In silico affinity maturation of an antibody Fv against a DUF6869 domain-containing protein

The surface covered here belongs to a DUF6869 domain-containing protein from Stenotrophomonas. It is mostly helical, and it sets greasy patches beside charged and polar ones, so a binder must offer oily side chains in some places and charge in others. The binder is an antibody Fv, with a heavy chain (HC) and a light chain (LC). Every structure and every ranking below was computed, and no experiment stands behind any of them.

Target sequence: MDVIDDLIQADGALAWRVIDGIRRINGSDRVLASLAAGPLEDFLVAHGEDCTSGIEALARHDVQLGRLLLGVWQGRLSEALWARIQSISLTGR
Starting Fv, heavy then light chain: VH: QVQLVQSGAEVKKPGASVKVSCKASGYTILKDVVHWVRQAPGQRLEWMGWILPFLDVTRYSQKFQDRVTITRDTSTTTAYMELSSLRSEDTAVYYCALDTEDVSPFTMNIWGQGTMVTVSS VL: DIVMTQSPDSLAVSLGERATINCKSSQSLLYEKDGKNDLAWYQQKPGQPPNLLIYWASTRASGVPDRFSGSGSGTDFTLTISSLQAEDVAVYYCHQTEEYPLTFGGGTKVEIK

Residues are numbered sequentially along each chain, not by an antibody scheme. In the starting model, the second heavy-chain loop, CDR-H2, supplied much of the oily contact: HC Leu55 reached target Trp16, Phe43 and Cys51, while HC Phe54 covered target His47, Asp50 and Cys51. In CDR-H3, HC Pro105 and HC Phe106 lay along the helix from target Glu56 to His61. The light chain brought acids, with LC Asp34 and LC Asp38 both forming salt bridges (attractions between opposite charges) to target Arg60. Each candidate below was built from the reference, meaning the best design so far, and compared with it.

1. Owing to HC Lys31→Tyr + HC Phe54→Gln, the complex was predicted to weaken. Lys31, in CDR-H1, had rested on target Asp50, and Phe54, in CDR-H2, had covered target His47, Asp50 and Cys51. Neither new side chain could be placed with confidence. Glutamine is polar and lacks an aromatic ring, which may have cost the Phe54 contact, but the two swaps were made together and their shares cannot be separated. The reference stayed the starting design.

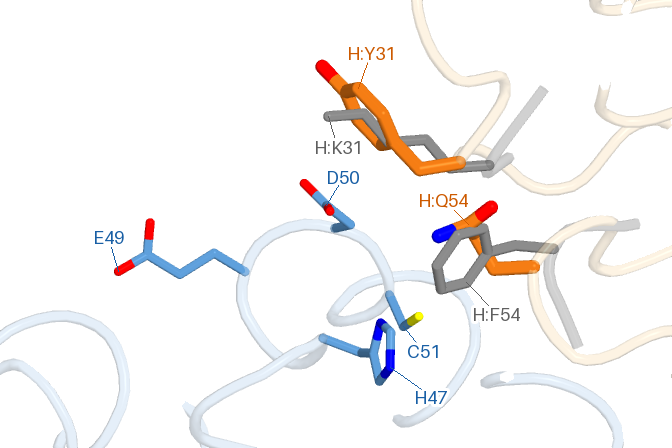
Close-up of HC Lys31→Tyr and HC Phe54→Gln near target His47, Glu49, Asp50 and Cys51, with the old side chains gray, the new ones orange and the target's residues blue. Here and below, any dashes link polar atoms that lie close in one sampled model; the text counts only contacts that most of the models share.

2. Now, when it came to HC Leu55→Phe + HC Met108→Leu, predicted binding to the target got worse. Leu55, in CDR-H2, had sat against target Trp16, Phe43 and Cys51; Met108, in CDR-H3, had made no steady contact with the target. Neither replacement settled into a reliable position. Phenylalanine is bulkier than leucine and may have fitted this patch poorly, though the pairing leaves that open. The reference was unchanged.

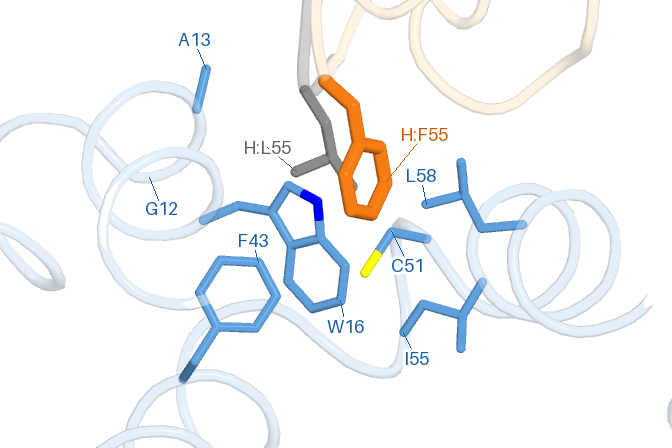
Close-up of HC Leu55→Phe near target Gly12, Ala13, Trp16, Phe43, Cys51, Ile55 and Leu58.

3. On the matter of LC Asp34→Asn, binding was predicted to be about the same. Asp34, in CDR-L1, had formed a salt bridge with target Arg60. Asparagine has no charge, so that bridge was lost, and the new side chain only grazed target Thr91. Elsewhere LC Glu98 picked up a salt bridge with the same arginine, and HC Asp32 gained a hydrogen bond to target Ser53, while HC Leu55 let go of target Cys51. The new bridge may have made up for the lost one. A tie does not replace the reference, so Asp34 stayed.

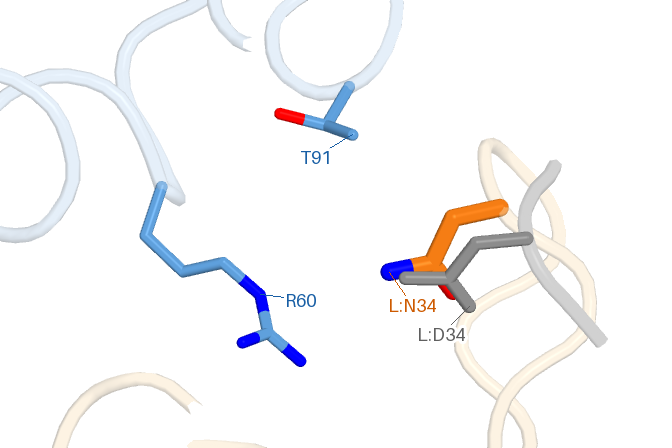
Close-up of LC Asp34→Asn near target Arg60 and Thr91.

4. For the LC Lys33→Tyr variant, binding to the target probably improved, according to the ranking. Lys33, in CDR-L1, had lain against target Thr91, and Tyr33 kept that contact. The cost was small: LC Tyr31 no longer touched target Arg93. An aromatic ring in place of a charged, flexible chain may offer the threonine a better surface. This candidate became the new reference, so LC Tyr33 was carried forward.

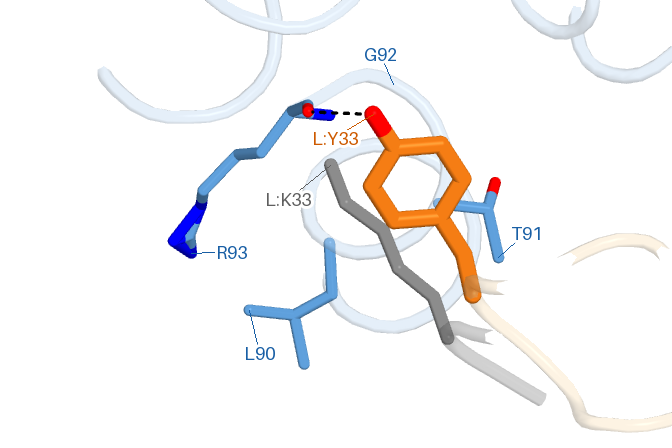
Close-up of LC Lys33→Tyr near target Leu90, Thr91, Gly92 and Arg93.

5. With HC Glu101→Tyr + LC Asp34→Tyr, the binder appeared, in the predictions, to bind the target far less tightly. Glu101, in CDR-H3, had only brushed target Thr52 and Ser53, while LC Asp34 had its salt bridge with target Arg60. Neither tyrosine was placed reliably. Both swaps removed a negative charge, which may have mattered near a basic target residue, but the pair does not show which loss weighed more. The reference kept both acids.

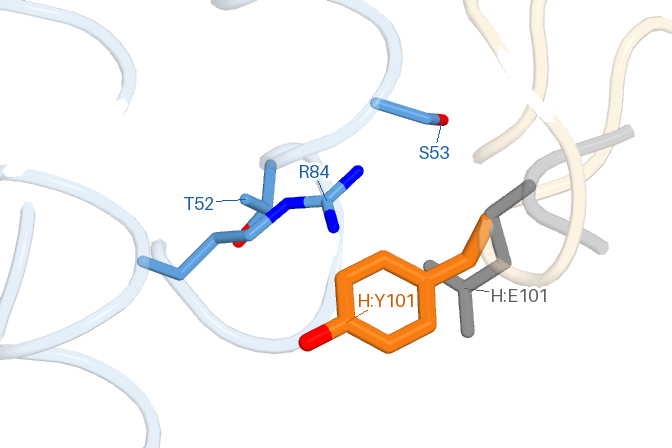
Close-up of HC Glu101→Tyr near target Thr52, Ser53 and Arg84.

6. Owing to HC Leu55→Phe + HC Val57→Phe, the complex was predicted to stay about as strong as before. Both positions are in CDR-H2. Leu55 had touched target Trp16 and Phe43; Phe55 kept Trp16, gave up Phe43, and reached Cys51, Gly54, Ile55 and Leu58. Val57 had met target Leu58, and Phe57 added Trp16 and Arg17. Nearby, HC Val33, Leu52 and Pro53 gained contacts, but HC Lys31 lost target Asp50, HC Trp50 lost Leu58, and HC Asp56 lost its salt bridge with Arg17. The added oily contact was probably offset by these losses. The reference did not change.

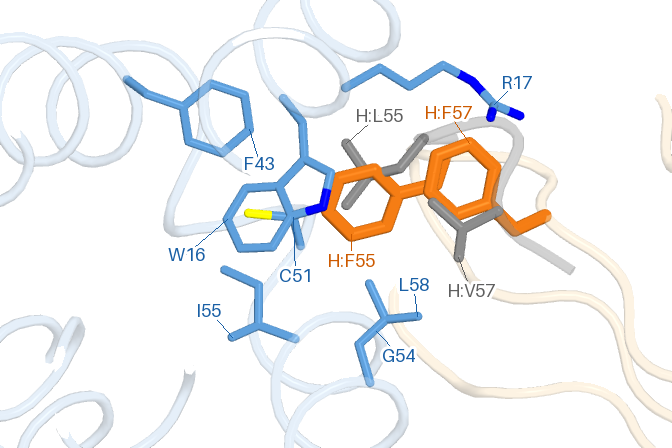
Close-up of HC Leu55→Phe and HC Val57→Phe near target Trp16, Arg17, Phe43, Cys51, Gly54, Ile55 and Leu58.

7. Now, when it came to LC Asp38→Gly, predicted binding to the target got far worse. Asp38, in CDR-L1, had held target Arg60 through a salt bridge. Glycine has no side chain, so nothing at this position could answer the arginine's charge, and the loop residue was no longer placed with confidence. Losing that charge pair is the likeliest reason. The reference retained Asp38.

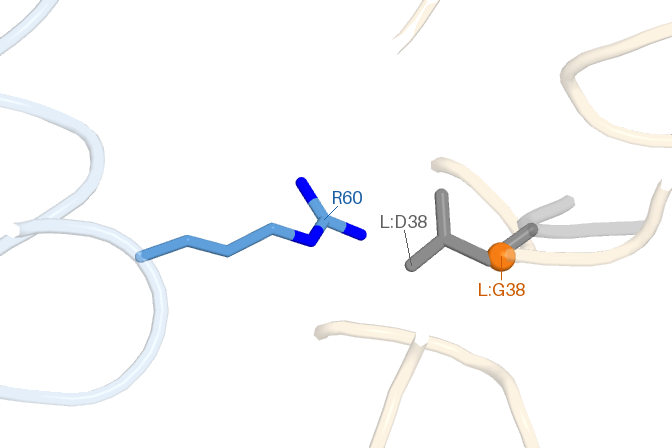
Close-up of LC Asp38→Gly near target Arg60.

8. On the matter of HC Phe54→Tyr + LC Tyr33→Phe, binding was predicted to suffer badly. Phe54 had covered target His47, Asp50 and Cys51, and LC Tyr33 had lain against target Thr91. These swaps are small, one adding a hydroxyl group and the other removing one, yet neither new residue found a dependable position. A polar hydroxyl may have been unwelcome at HC 54, but the double change cannot confirm it. The reference kept both original rings.

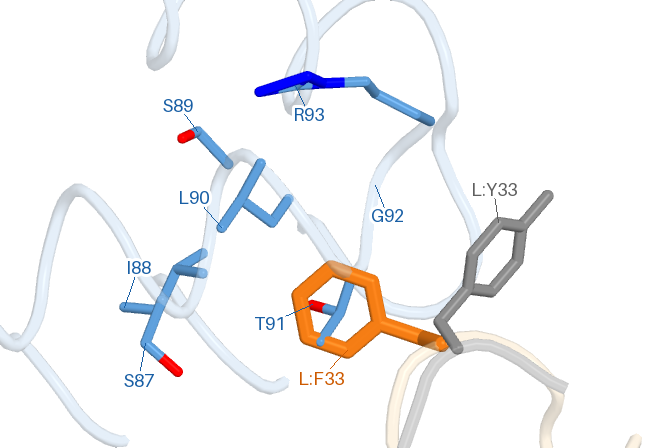
Close-up of LC Tyr33→Phe, laid onto the earlier design's pose, near target Ser87, Ile88, Ser89, Leu90, Thr91, Gly92 and Arg93.

9. For the HC Glu101→His variant, binding to the target probably deteriorated, and by a large margin in the ranking. In the reference, Glu101 had only light contact with target Thr52 and Ser53, and His101 had no reliable placement. Such slight contacts do not account for so large a drop. The loss of a negative charge is a possible cause, and here the swap stood alone. The reference kept Glu101.

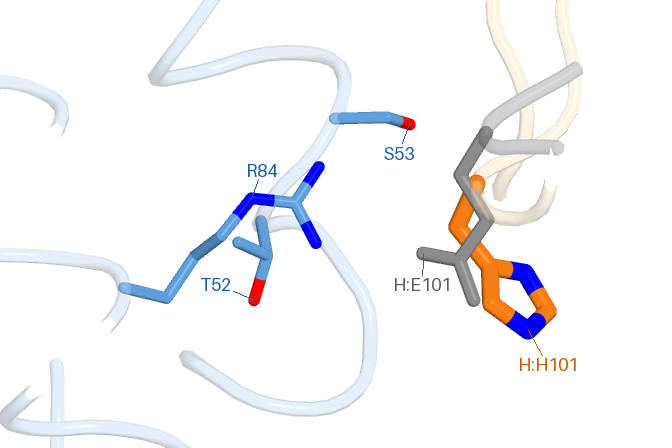
Close-up of HC Glu101→His near target Thr52, Ser53 and Arg84.

10. With HC Leu55→Asp, the binder appeared, by prediction, to bind the target far less tightly. Leu55 had been resting on target Trp16 and Phe43, two large aromatic residues. Aspartate is charged and prefers water to an oily surface, which probably explains why no trustworthy position emerged for it. The reference held on to Leu55.

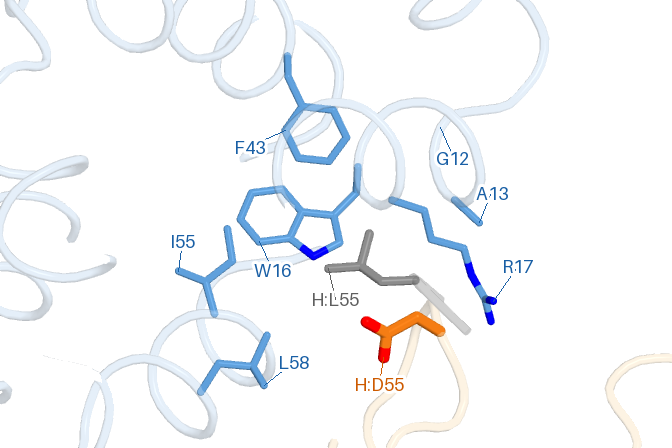
Close-up of HC Leu55→Asp near target Gly12, Ala13, Trp16, Arg17, Phe43, Ile55 and Leu58.

11. Owing to LC Glu98→Asn + LC Glu99→Ser, the complex was predicted to strengthen. Both positions are in CDR-L3. The backbone of residue 98 had made a hydrogen bond to target His61 and still did after the swap; residue 99 only skimmed His61 before and after. The contacts therefore do not explain the gain. Removing two negative charges may have helped, but the credit cannot be divided. Both swaps passed into the new reference.

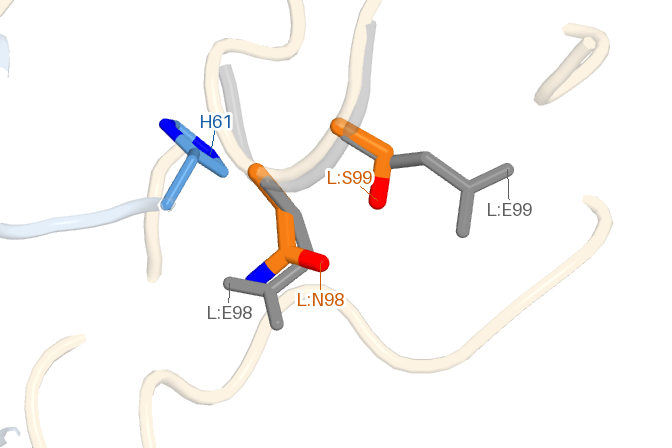
Close-up of LC Glu98→Asn and LC Glu99→Ser near target His61.

12. Now, when it came to LC Asn98→Asp, predicted binding to the target got far worse. Asn98 had offered its backbone hydrogen bond to target His61, and Asp98 could not be positioned with confidence. The two side chains are close in size but differ in charge, so a negative charge may be poorly suited to this spot. The reference kept Asn98.

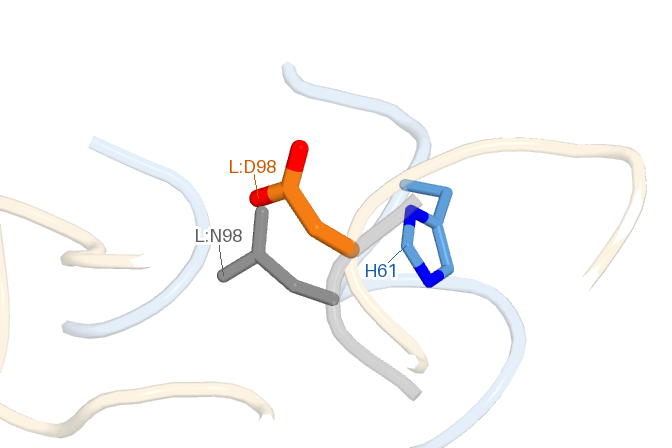
Close-up of LC Asn98→Asp near target His61.

13. On the matter of HC Leu52→Ile, binding was predicted to improve greatly. Leu52, in CDR-H2, had lain against target Gly54; Ile52 kept that contact and added target Leu58. HC Ile29 also gained target Asp50, whereas HC Trp50 lost Leu58 and HC Asp56 lost its salt bridge with Arg17. Isoleucine is as oily as leucine but shaped differently, and that shape may suit the patch better. This candidate became the new reference.

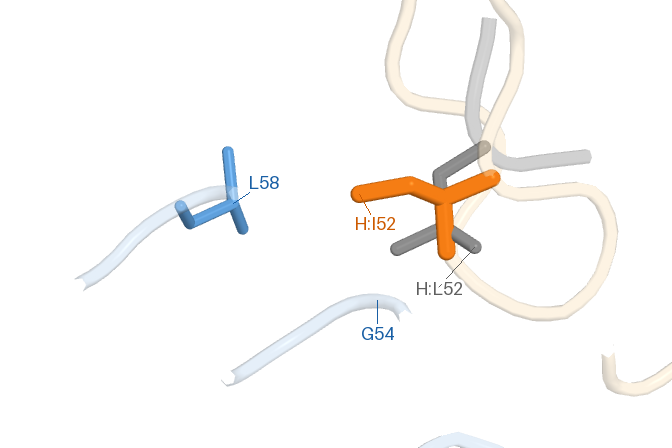
Close-up of HC Leu52→Ile near target Gly54 and Leu58.

14. For the HC Val57→Phe variant, binding to the target probably deteriorated, as the ranking had it. Val57 had only grazed target Trp16 and Leu58, and Phe57 settled more firmly on Leu58. Meanwhile HC Leu55 lost target Phe43, and HC Phe106 and LC Tyr100 both lost His61. The larger ring may have gained its own contact at its neighbors' expense. The reference kept Val57.

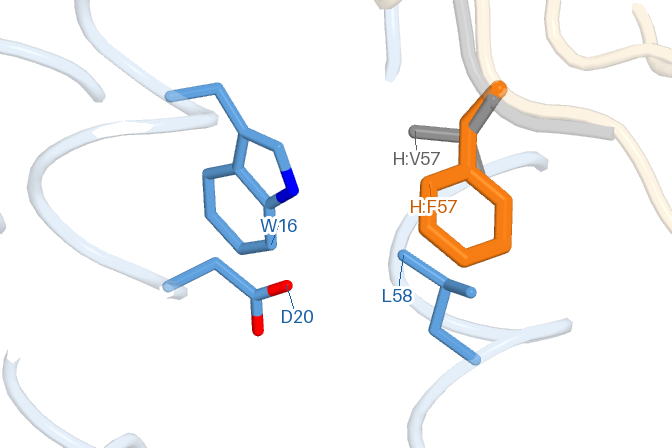
Close-up of HC Val57→Phe near target Trp16, Asp20 and Leu58.

15. With LC Tyr31→Phe, the binder appeared, in the predictions, to bind the target about as tightly. Tyr31, in CDR-L1, had lain against target Arg60 and made a hydrogen bond to its backbone. Phenylalanine lacks the hydroxyl, so the bond went, but the ring stayed on Arg60 and also met Thr91. That extra contact may have balanced the loss. The reference kept Tyr31.

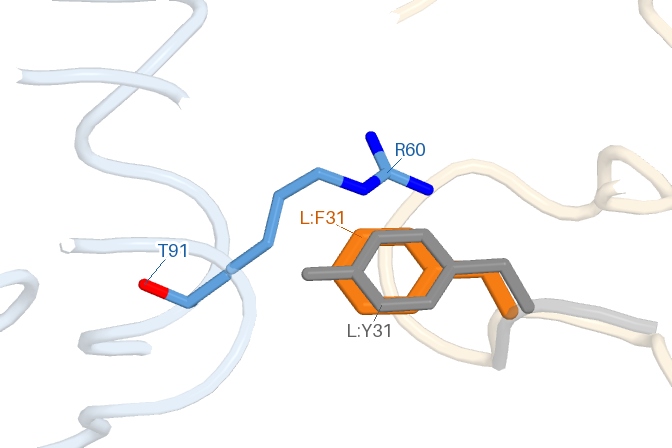
Close-up of LC Tyr31→Phe near target Arg60 and Thr91.

The best design overall was therefore the one reached with HC Leu52→Ile, which also carried LC Lys33→Tyr, LC Glu98→Asn and LC Glu99→Ser. It was predicted to bind far better than the start.

Final Fv, heavy then light chain: VH: QVQLVQSGAEVKKPGASVKVSCKASGYTILKDVVHWVRQAPGQRLEWMGWIIPFLDVTRYSQKFQDRVTITRDTSTTTAYMELSSLRSEDTAVYYCALDTEDVSPFTMNIWGQGTMVTVSS VL: DIVMTQSPDSLAVSLGERATINCKSSQSLLYEYDGKNDLAWYQQKPGQPPNLLIYWASTRASGVPDRFSGSGSGTDFTLTISSLQAEDVAVYYCHQTNSYPLTFGGGTKVEIK

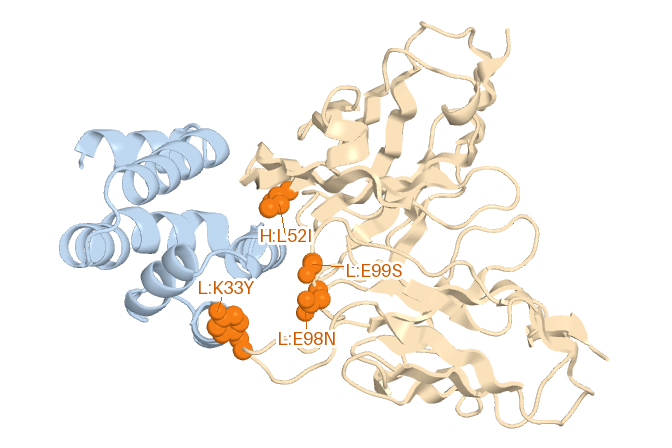
The whole final complex, with the target pale blue, the binder pale orange and the side chains that differ from the start shown as orange spheres.

What this target wants from a binder, as far as the predictions go, is an oily CDR-H2 framed by well-placed charge. At HC 52 they favor isoleucine, against target Gly54 and Leu58. At HC 55 they favor leucine, beside Trp16, Phe43 and Cys51; aspartate fared far worse, and phenylalanine, tried only in pairs, never came out ahead. HC 54 seems to want phenylalanine over His47, Asp50 and Cys51, though its replacements were also tested only in pairs. HC 57 is better left as valine than enlarged alone.

Acids matter at two positions. LC Asp38 pairs with target Arg60, and its loss to glycine was costly. HC Glu101 is best kept: in the final model it bridges to Arg84 and hydrogen-bonds to Thr52. LC Asp34 looks more forgiving, since asparagine tied with it.

On the rest of the light chain, tyrosine is favored at 33 against Thr91, and an aromatic ring serves at 31. Asparagine is favored at 98, where the backbone meets His61 and aspartate fared far worse; the part played by serine at 99 remains unresolved. The things to avoid are charge on the oily patch, the loss of the acids at HC 101 and LC 38, and extra bulk that disturbs neighboring contacts.